Client: The target is an EthD domain-containing protein from Monosporascus: MPATLVLAYPRGSNLDLTYYIDKHLPIALPALTRAGLVSWRVSKAAPGRDGQPASHEVFVFFEFEGVEQIARIAAPENAKANKDASEDLPNYSRLPPISWVVEETASAKLWTDVADCPRTGKEGRGRG
The starting nanobody, numbered sequentially, is: QVQLVESGGGLVQPGGSLRLSCAASGSILNFLLMGWYRQAPGEQRESVASMFINGLTKYADSVKGRFTISRDNAKNTVALQMNSLKPEDTAVYYCHAIDPRRFPFKEYWGQGTQVTVSS

A model of the two together, with the target as the first chain:
């Protein structure tokens, strides 16, 4: 069952997004890739409800085939990469992230218009 | 900080059974994984049995069919039922947990409990 490691950097982190993508991810990705990383996204939060700042500034999503792969991030072969990533934190964020492991229980890929369908009309579903 | 405390080790004859228990000082629903490792003298620590938060279990080939991992969420414990014990199962058994709420993940280890299988 697909699973996601979600990181959220709280308000006040003042996260340096350019550094994160250009410098931090190259330090962190080797351990994630060895564990079976499928894809990643980095997203900025929109403003919170009632115009207040969002509770978290930046979200990072690391997709895996399952929770077993996420647990492999902690394997001993990744110890140095994990240590290097942890020590790099002050270079891009004032605060550490909060994290979650979530499993996908339902999903759908939907067409946005007719041009996105594999064929126009009533043919079988497209691929996700 | 989470503390893990093992119990249930001891001396047993070949073919006997033991039940190990690991009590966590916090909710085990917070762990991605809880499980058991063992280490015999002069050997590397090896995984014996693991239970993931979604209920998936994994076992070392050498213990499959003889050992069963289980959890009690209300008591915050994980247990290892060890049946048909062999001299080769003699080791110190360690409780292990991974907390995914921080990244890099925080790992916790118990102090270990001795299991000795001998005539």
């Amino acid at each position: 069952m697909p699973a996601t490691l979600v990181l959220a950097y709280p308000r006040g982190s003042n996260l340096d997004l350019t550094y994160y993508i250009d410098k931090h991810l190259p330090i962190a990705l080797p351990a994630l890739t060895r564990a079976g990383l499928v894809s990643w996204r980095v997203s900025k939060a929109a403003p919170g409800r009632d115009g207040q700042p969002a509770s978290h500034e930046v979200f990072v999503f690391f997709e895996f085939e399952g929770v077993e792969q996420i647990a492999r991030i902690a394997a001993p072969e990744n110890a140095k990469a994990n240590k290097d990533a942890s020590e790099d934190l002050p270079n891009y964020s004032r605060l550490p992230p909060i994290s979650w492991v979530v499993e996908e229980t339902a999903s759908a890929k939907l067409w946005t218009d007719v041009a996105d369908c594999p064929r126009t009309g009533k043919e079988g579903r497209g691929r996700g | 900080q989470v503390q893990l405390v093992e119990s249930g080790g001891g001396l047993v004859q070949p073919g006997g059974s033991l039940r190990l228990s690991c009590a966590a000082s916090g909710s085990i629903l917070n762990f991605l994984l809880m499980g058991w490792y063992r280490q015999a003298p002069g050997e590397q620590r090896e995984s014996v049995a693991s239970m993931f938060i979604n209920g998936l279990t994994k076992y070392a080939d050498s213990v499959k069919g003889r050992f069963t991992i289980s959890r009690d969420n209300a008591k915050n414990t994980v247990a290892l039922q060890m049946n048909s014990l062999k001299p080769e199962d003699t080791a110190v058994y360690y409780c292990h947990a991974i907390d995914p709420r921080r990244f890099p993940f925080k790992e916790y280890w118990g102090q270990g409990t001795q299991v000795t299988v001998s005539s």

Consultant: All structures and binding effects here are model predictions, so experiments might show something different.

Client: What happens with p.Leu29Phe and p.Arg101Leu in the binder?

Consultant: Predicted affinity falls sharply, and the variant finds no reliable placement. In the starting design, Leu29 in CDR1 has no lasting target contact, while Arg101 in CDR3 hydrogen-bonds through its backbone to the target's strand residue Ser99. Either mutation could be disturbing its loop.

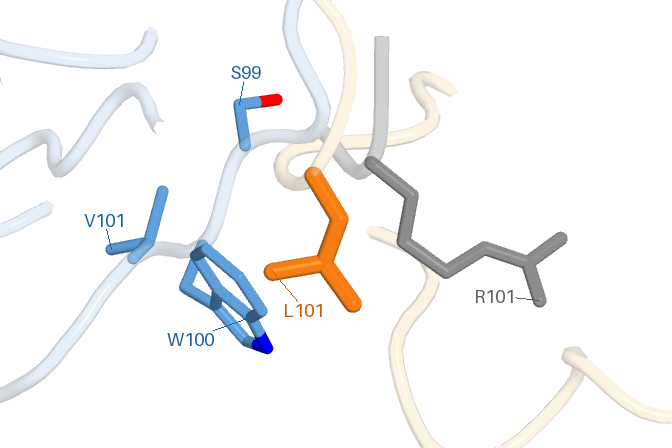
p.Arg101Leu laid onto the earlier pose by target Ser99, Trp100 and Val101, with the old side chain gray, the new one orange and target residues blue. Only one of the repeated predictions is pictured each time, with dashes for its possible hydrogen bonds; the discussion ignores those that don't recur across predictions.

Client: What about p.Asn54His in CDR2?

Consultant: The modelled interaction gets weaker. Asn54 hydrogen-bonds to and rests against the target's Glu103, and histidine does the same, so the contacts don't explain the loss. The larger ring may simply fit less comfortably.

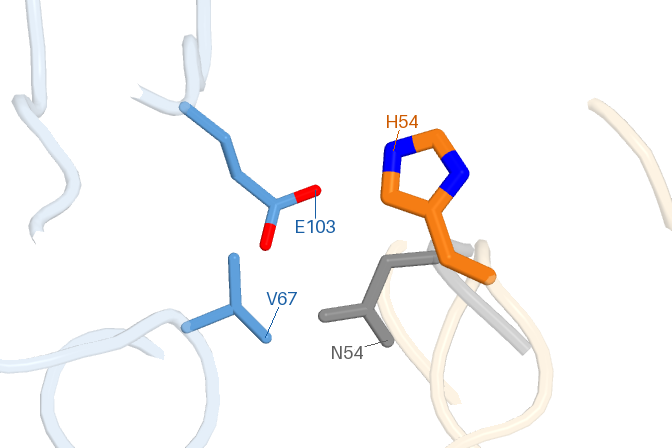
p.Asn54His with target Val67 and Glu103.

Client: How do p.Leu32Phe and p.Arg102Leu fare together?

Consultant: That variant is inferior by the score. The binder's Leu32, in CDR1, sits against target Val67, Ile70, Ala71 and Val101, and phenylalanine loses Val67. Leu102 only grazes target Pro97 and Ser99, without Arg102's backbone hydrogen bond to Ser99. Binder Arg101 also loses a bond to Ser99, and binder Glu107 leaves target Ala74. A poorer fit along the strand is plausible, but either mutation could be responsible.

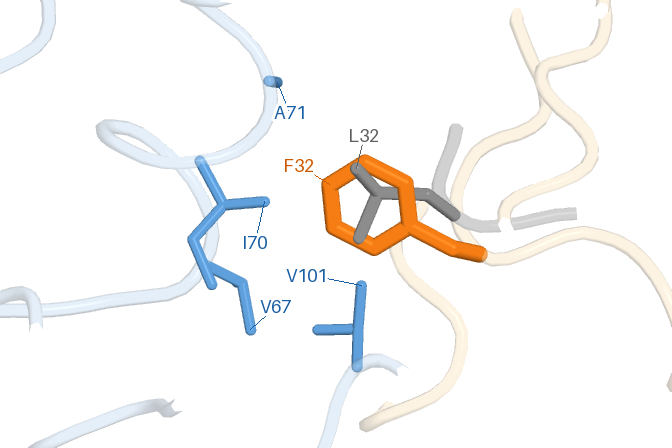
p.Leu32Phe with target Val67, Ile70, Ala71 and Val101.

Client: And p.Pro100Gly in CDR3?

Consultant: Predicted affinity falls. Glycine keeps the backbone hydrogen bond to target Ser99 but lacks the ring that lay against target Val101. Binder Phe103 gains a contact with the target's Leu32, while binder Glu107 loses target Ala74. Proline probably supplies both nonpolar surface and loop stiffness.

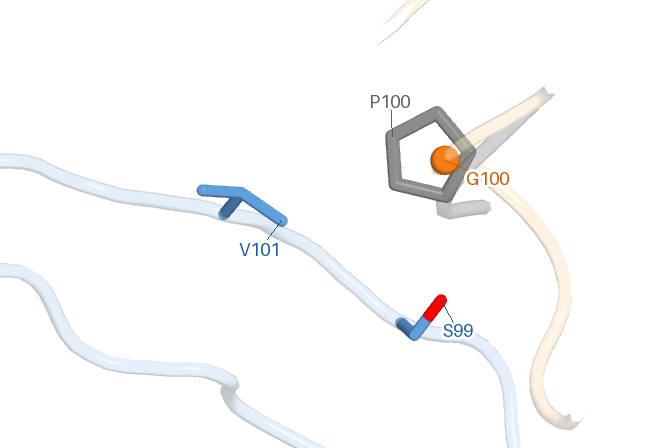
p.Pro100Gly with target Ser99 and Val101.

Client: What does p.Phe103Ile do in that loop?

Consultant: The modelled interaction gets stronger, making this the running best. The binder's Phe103 touched target Leu5, Leu7 and Ile73. Isoleucine keeps Leu7 and trades the others for Pro97 and Ser99, while binder Glu107 loses target Ala74. A smaller aliphatic side chain may settle more easily against the strand.

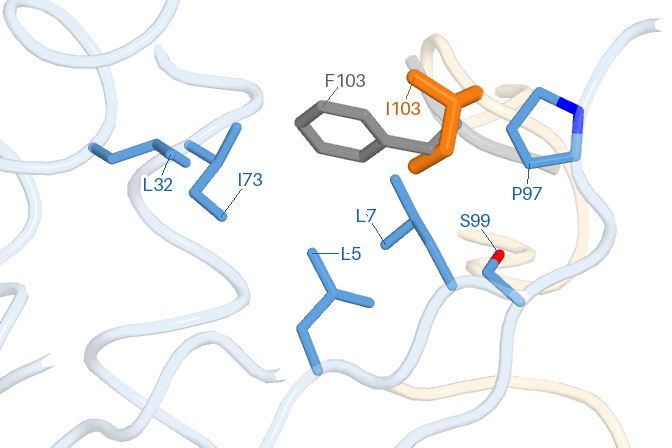
p.Phe103Ile with target Leu5, Leu7, Ile73, Pro97 and Ser99.

Client: With Ile103 in place, what about p.Ile98Tyr?

Consultant: It is far inferior by the score, and the nanobody adopts a different pose. The binder's Ile98, in CDR3, only brushed the target's helix at Ala71 and Ala74, whereas tyrosine lies against target Pro96 and Pro97. This suggests the original arrangement has no room for so large a ring.

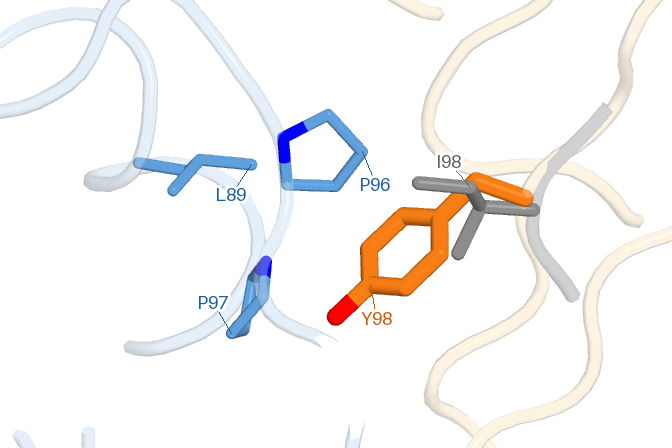
p.Ile98Tyr with target Leu89, Pro96 and Pro97, the earlier binder laid onto the variant's pose.

Client: How about p.Leu32Ile with p.Phe105Val?

Consultant: Predicted affinity falls a long way, leaving no dependable pose. Binder Leu32 covered target Val67, Ile70, Ala71 and Val101, and Phe105 in CDR3 covered target Leu5, Ile70 and Ile73. Both replacements are hydrophobic, so shape or reach may be the problem, though this variant cannot show at which position.

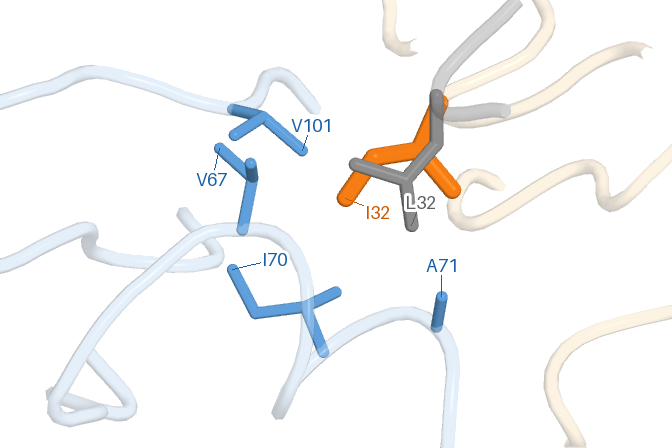
p.Leu32Ile with target Val67, Ile70, Ala71 and Val101.

Client: What comes of p.Leu33Ile and p.Arg101Trp?

Consultant: The modelled interaction gets weaker. In CDR1, position 33 loses its faint touch on target Ala71. Binder Trp101 retains the backbone bonds to target Ser99 and adds contact with the target's Ile98. Binder Arg102 gains a hydrogen bond to the backbone of target Pro97, and binder Lys58 no longer sits near the similarly charged target Arg72. Most of this looks helpful, so the contacts leave the decline unexplained.

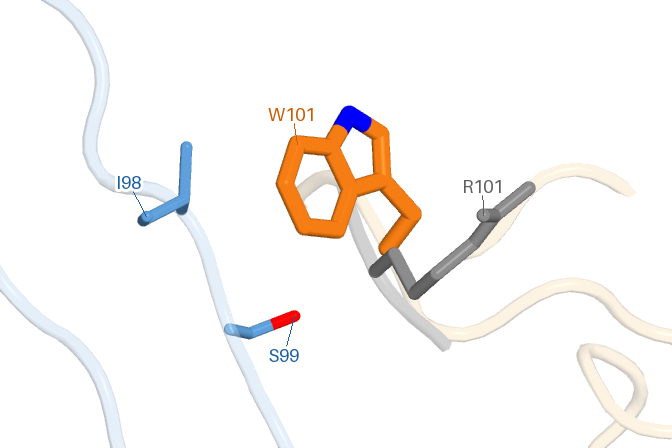
p.Arg101Trp with target Ile98 and Ser99.

Client: And p.Leu32Arg together with p.Phe105Asn?

Consultant: Predicted affinity falls steeply, and the complex becomes uncertain. Binder Leu32 and Phe105 both covered the nonpolar surface around target Ile70. Burying a charge or an amide there would mean shedding water with few polar partners to compensate, a likely cost for either mutation.

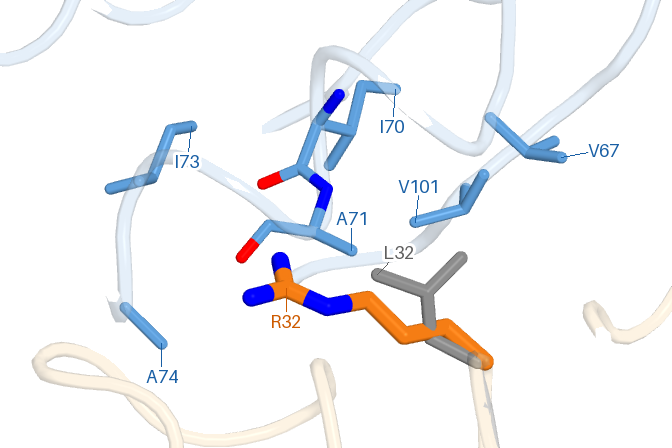
p.Leu32Arg laid onto the earlier pose, with target Val67, Ile70, Ala71 and Val101.

Client: What about p.Lys58His with p.Phe105Tyr?

Consultant: The variant is much inferior by the score and has no trustworthy pose. Replacing Lys58 in CDR2 might ease repulsion from target Arg72, but tyrosine brings a hydroxyl to a ring that sat among target Leu5, Ile70 and Ile73. That hydroxyl may be hard to accommodate, although the histidine could also be at fault.

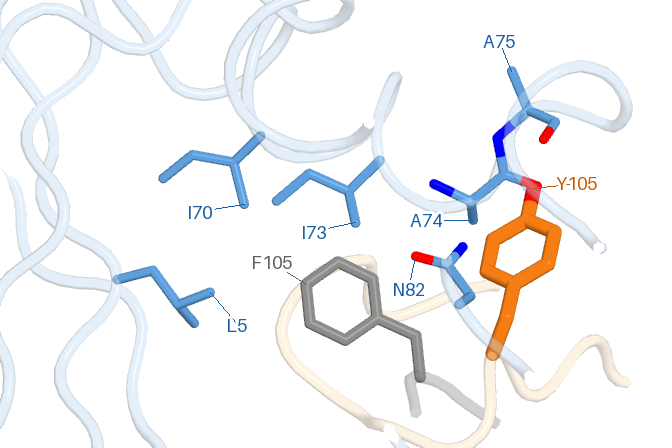
p.Phe105Tyr laid onto the earlier pose, with target Leu5, Ile70, Ile73 and Ala74.

Client: How do p.Phe52Arg and p.Pro104Ala turn out?

Consultant: The modelled interaction gets much weaker, with no clear docking arrangement. Phe52 in CDR2 lay along the target's helix at Val67, Glu68 and Ala71, and Pro104 in CDR3 touched target Ser86. Arginine could in principle pair with Glu68, but losing the aromatic face, the proline's rigidity or both seems to matter more.

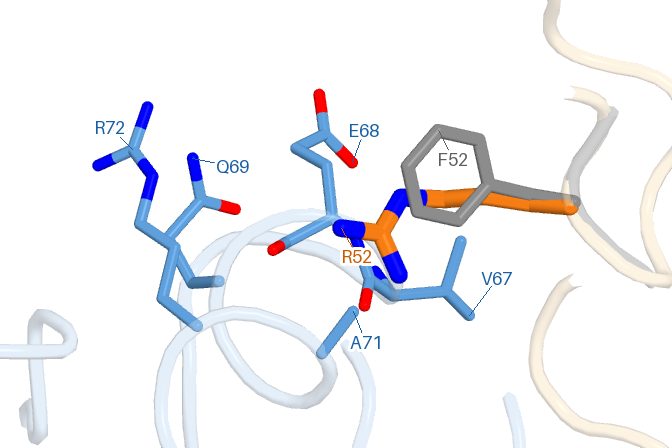
p.Phe52Arg laid onto the earlier pose, with target Val67, Glu68, Ala71 and Arg72.

Client: What do p.Arg101His and p.Ile103Leu give?

Consultant: Predicted affinity rises, and both mutations enter the running best. Binder His101 rests against target Trp100 and no longer makes Arg101's backbone bonds to target Ser99. Binder Leu103 keeps target Leu7 but lets go of Pro97 and Ser99. Ring-to-ring contact with Trp100 may outweigh those losses, though neither mutation can be credited alone.

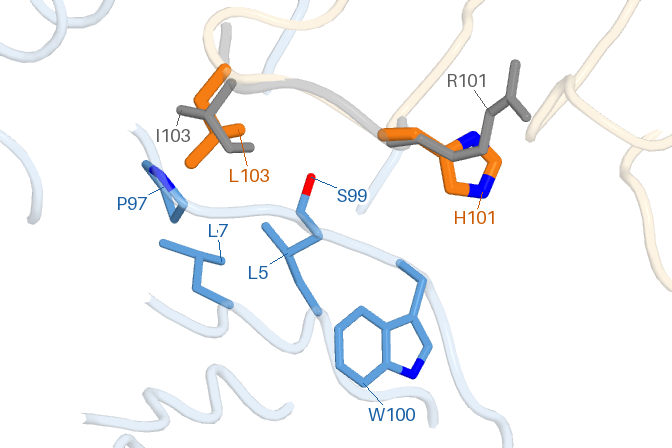
p.Arg101His and p.Ile103Leu with target Leu7, Pro97, Ser99 and Trp100.

Client: On that background, what about p.Pro100Thr and p.Phe105Leu?

Consultant: Predicted affinity falls heavily. Binder Thr100 preserves proline's contacts with target Ser99 and Val101, while Leu105 keeps target Ile70 and Ile73 but misses Leu5. Binder His101 also leaves target Trp100. New contacts, from binder Asn54 to target Val67 and binder Ile98 to target Ala71 and Ala74, don't compensate. Shorter reach at 105 or a looser loop could be the cause.

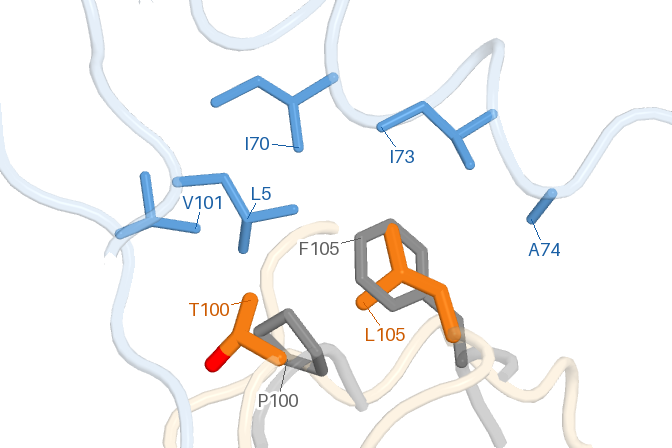
p.Pro100Thr and p.Phe105Leu with target Leu5, Ile70, Ile73 and Val101.

Client: What does p.Phe105Val do alone?

Consultant: The modelled interaction gets far weaker. Valine holds on to target Ile73 but loses Leu5 and Ile70. Binder Ile98 gains target Ala71 and binder Pro104 gains target Asn82, without rescuing it. This isolates position 105, and suggests the phenyl ring is needed to span the target's strand and helix.

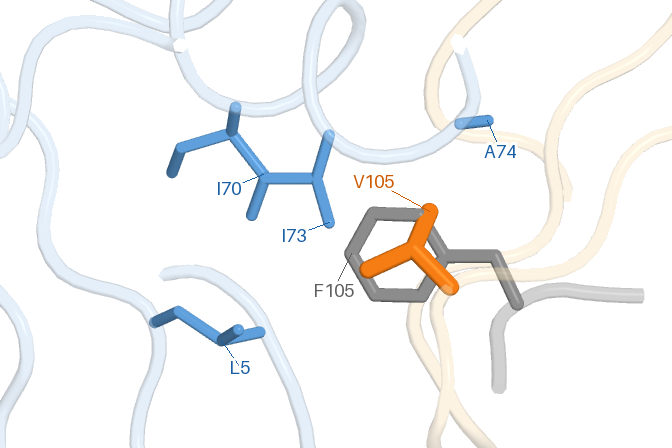
p.Phe105Val with target Leu5, Ile70, Ile73 and Ala74.

Client: And p.Asn54Asp?

Consultant: It is inferior by the score. Aspartate still touches target Glu103, but asparagine's hydrogen bond gives way to two neighboring negative charges. With their shapes so similar, repulsion and the missing donor are the likely causes. Since histidine kept the bond and also lost ground, the small amide appears to fit best.

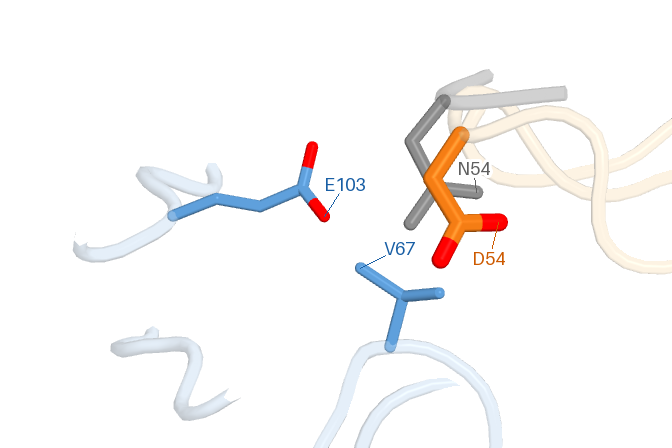
p.Asn54Asp with target Val67 and Glu103.

Client: What about p.Arg102Tyr?

Consultant: Predicted affinity is essentially unchanged, so the running best keeps Arg102. Tyrosine merely skims target Ser99, without the earlier backbone hydrogen bond, while binder Leu103 gains contact with that serine. The changes may offset each other, or this bond may contribute little.

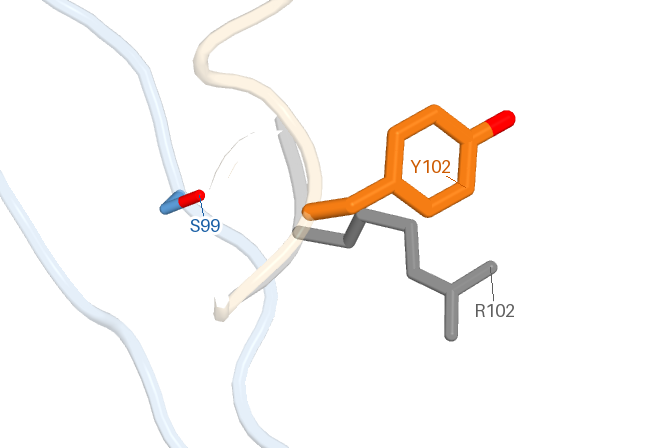
p.Arg102Tyr with target Ser99.

Client: How do p.Leu56Asp and p.Glu107Leu compare?

Consultant: This variant is superior by the score and becomes the running best. In CDR2, Leu56 lay against target Glu68, whereas aspartate has no persistent target contact. In CDR3, Leu107 just brushes target Ala74, as glutamate did. Taking a greasy side chain away from a charged one might help, but the contacts neither explain the gain nor assign it to one mutation.

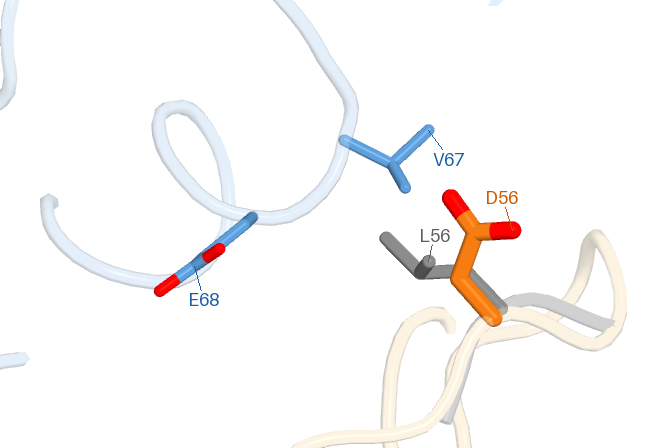
p.Leu56Asp with target Val67 and Glu68.

Client: And p.Leu32Ala on that design?

Consultant: Predicted affinity falls drastically, and no convincing pose emerges. Alanine's methyl group is probably too short to replace the binder's Leu32 across target Val67, Ile70, Ala71 and Val101. As a lone mutation, it points to this leucine as an anchor.

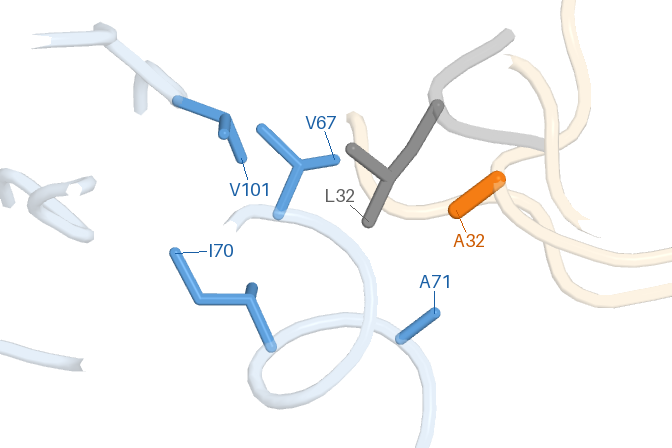
p.Leu32Ala with target Val67, Ile70, Ala71 and Val101.

Client: Which design is best overall?

Consultant: The one carrying p.Leu56Asp, p.Arg101His, p.Phe103Leu and p.Glu107Leu. Its predicted affinity is far above the starting design's, and its interface is modelled with confidence. Its sequence is: QVQLVESGGGLVQPGGSLRLSCAASGSILNFLLMGWYRQAPGEQRESVASMFINGDTKYADSVKGRFTISRDNAKNTVALQMNSLKPEDTAVYYCHAIDPHRLPFKLYWGQGTQVTVSS

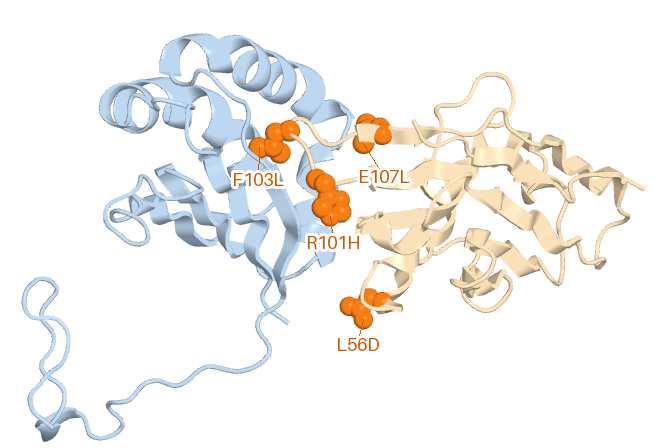
The final complex, with the target pale blue, the binder pale orange and side chains that differ from the start as orange spheres.

Client: What does this target want from a binder?

Consultant: The predictions favor well-fitted hydrophobic side chains where the target's helix meets its strands. Binder Leu32 covers target Val67, Ile70, Ala71 and Val101, and binder Phe105 covers target Leu5, Ile70, Ile73 and Ala74. Every variant altering either fares worse, though only alanine at 32 and valine at 105 appear alone. Binder Phe52 and Ile98 add cover on the helix.

Along the strands, they favor binder Pro100 against target Ser99 and Val101, and an aliphatic residue at binder 103 against target Leu7. Binder His101 on target Trp100 is part of the best combination, while position 102 tolerates tyrosine. Among polar contacts, they favor a small neutral donor, binder Asn54, facing target Glu103. Binder Lys58 ends up in a salt bridge with target Glu68, though still near target Arg72.

The things to avoid, on these predictions, are small or polar replacements at binder 32 and 105, a bulky ring at 98, glycine at 100 and a negative charge at 54.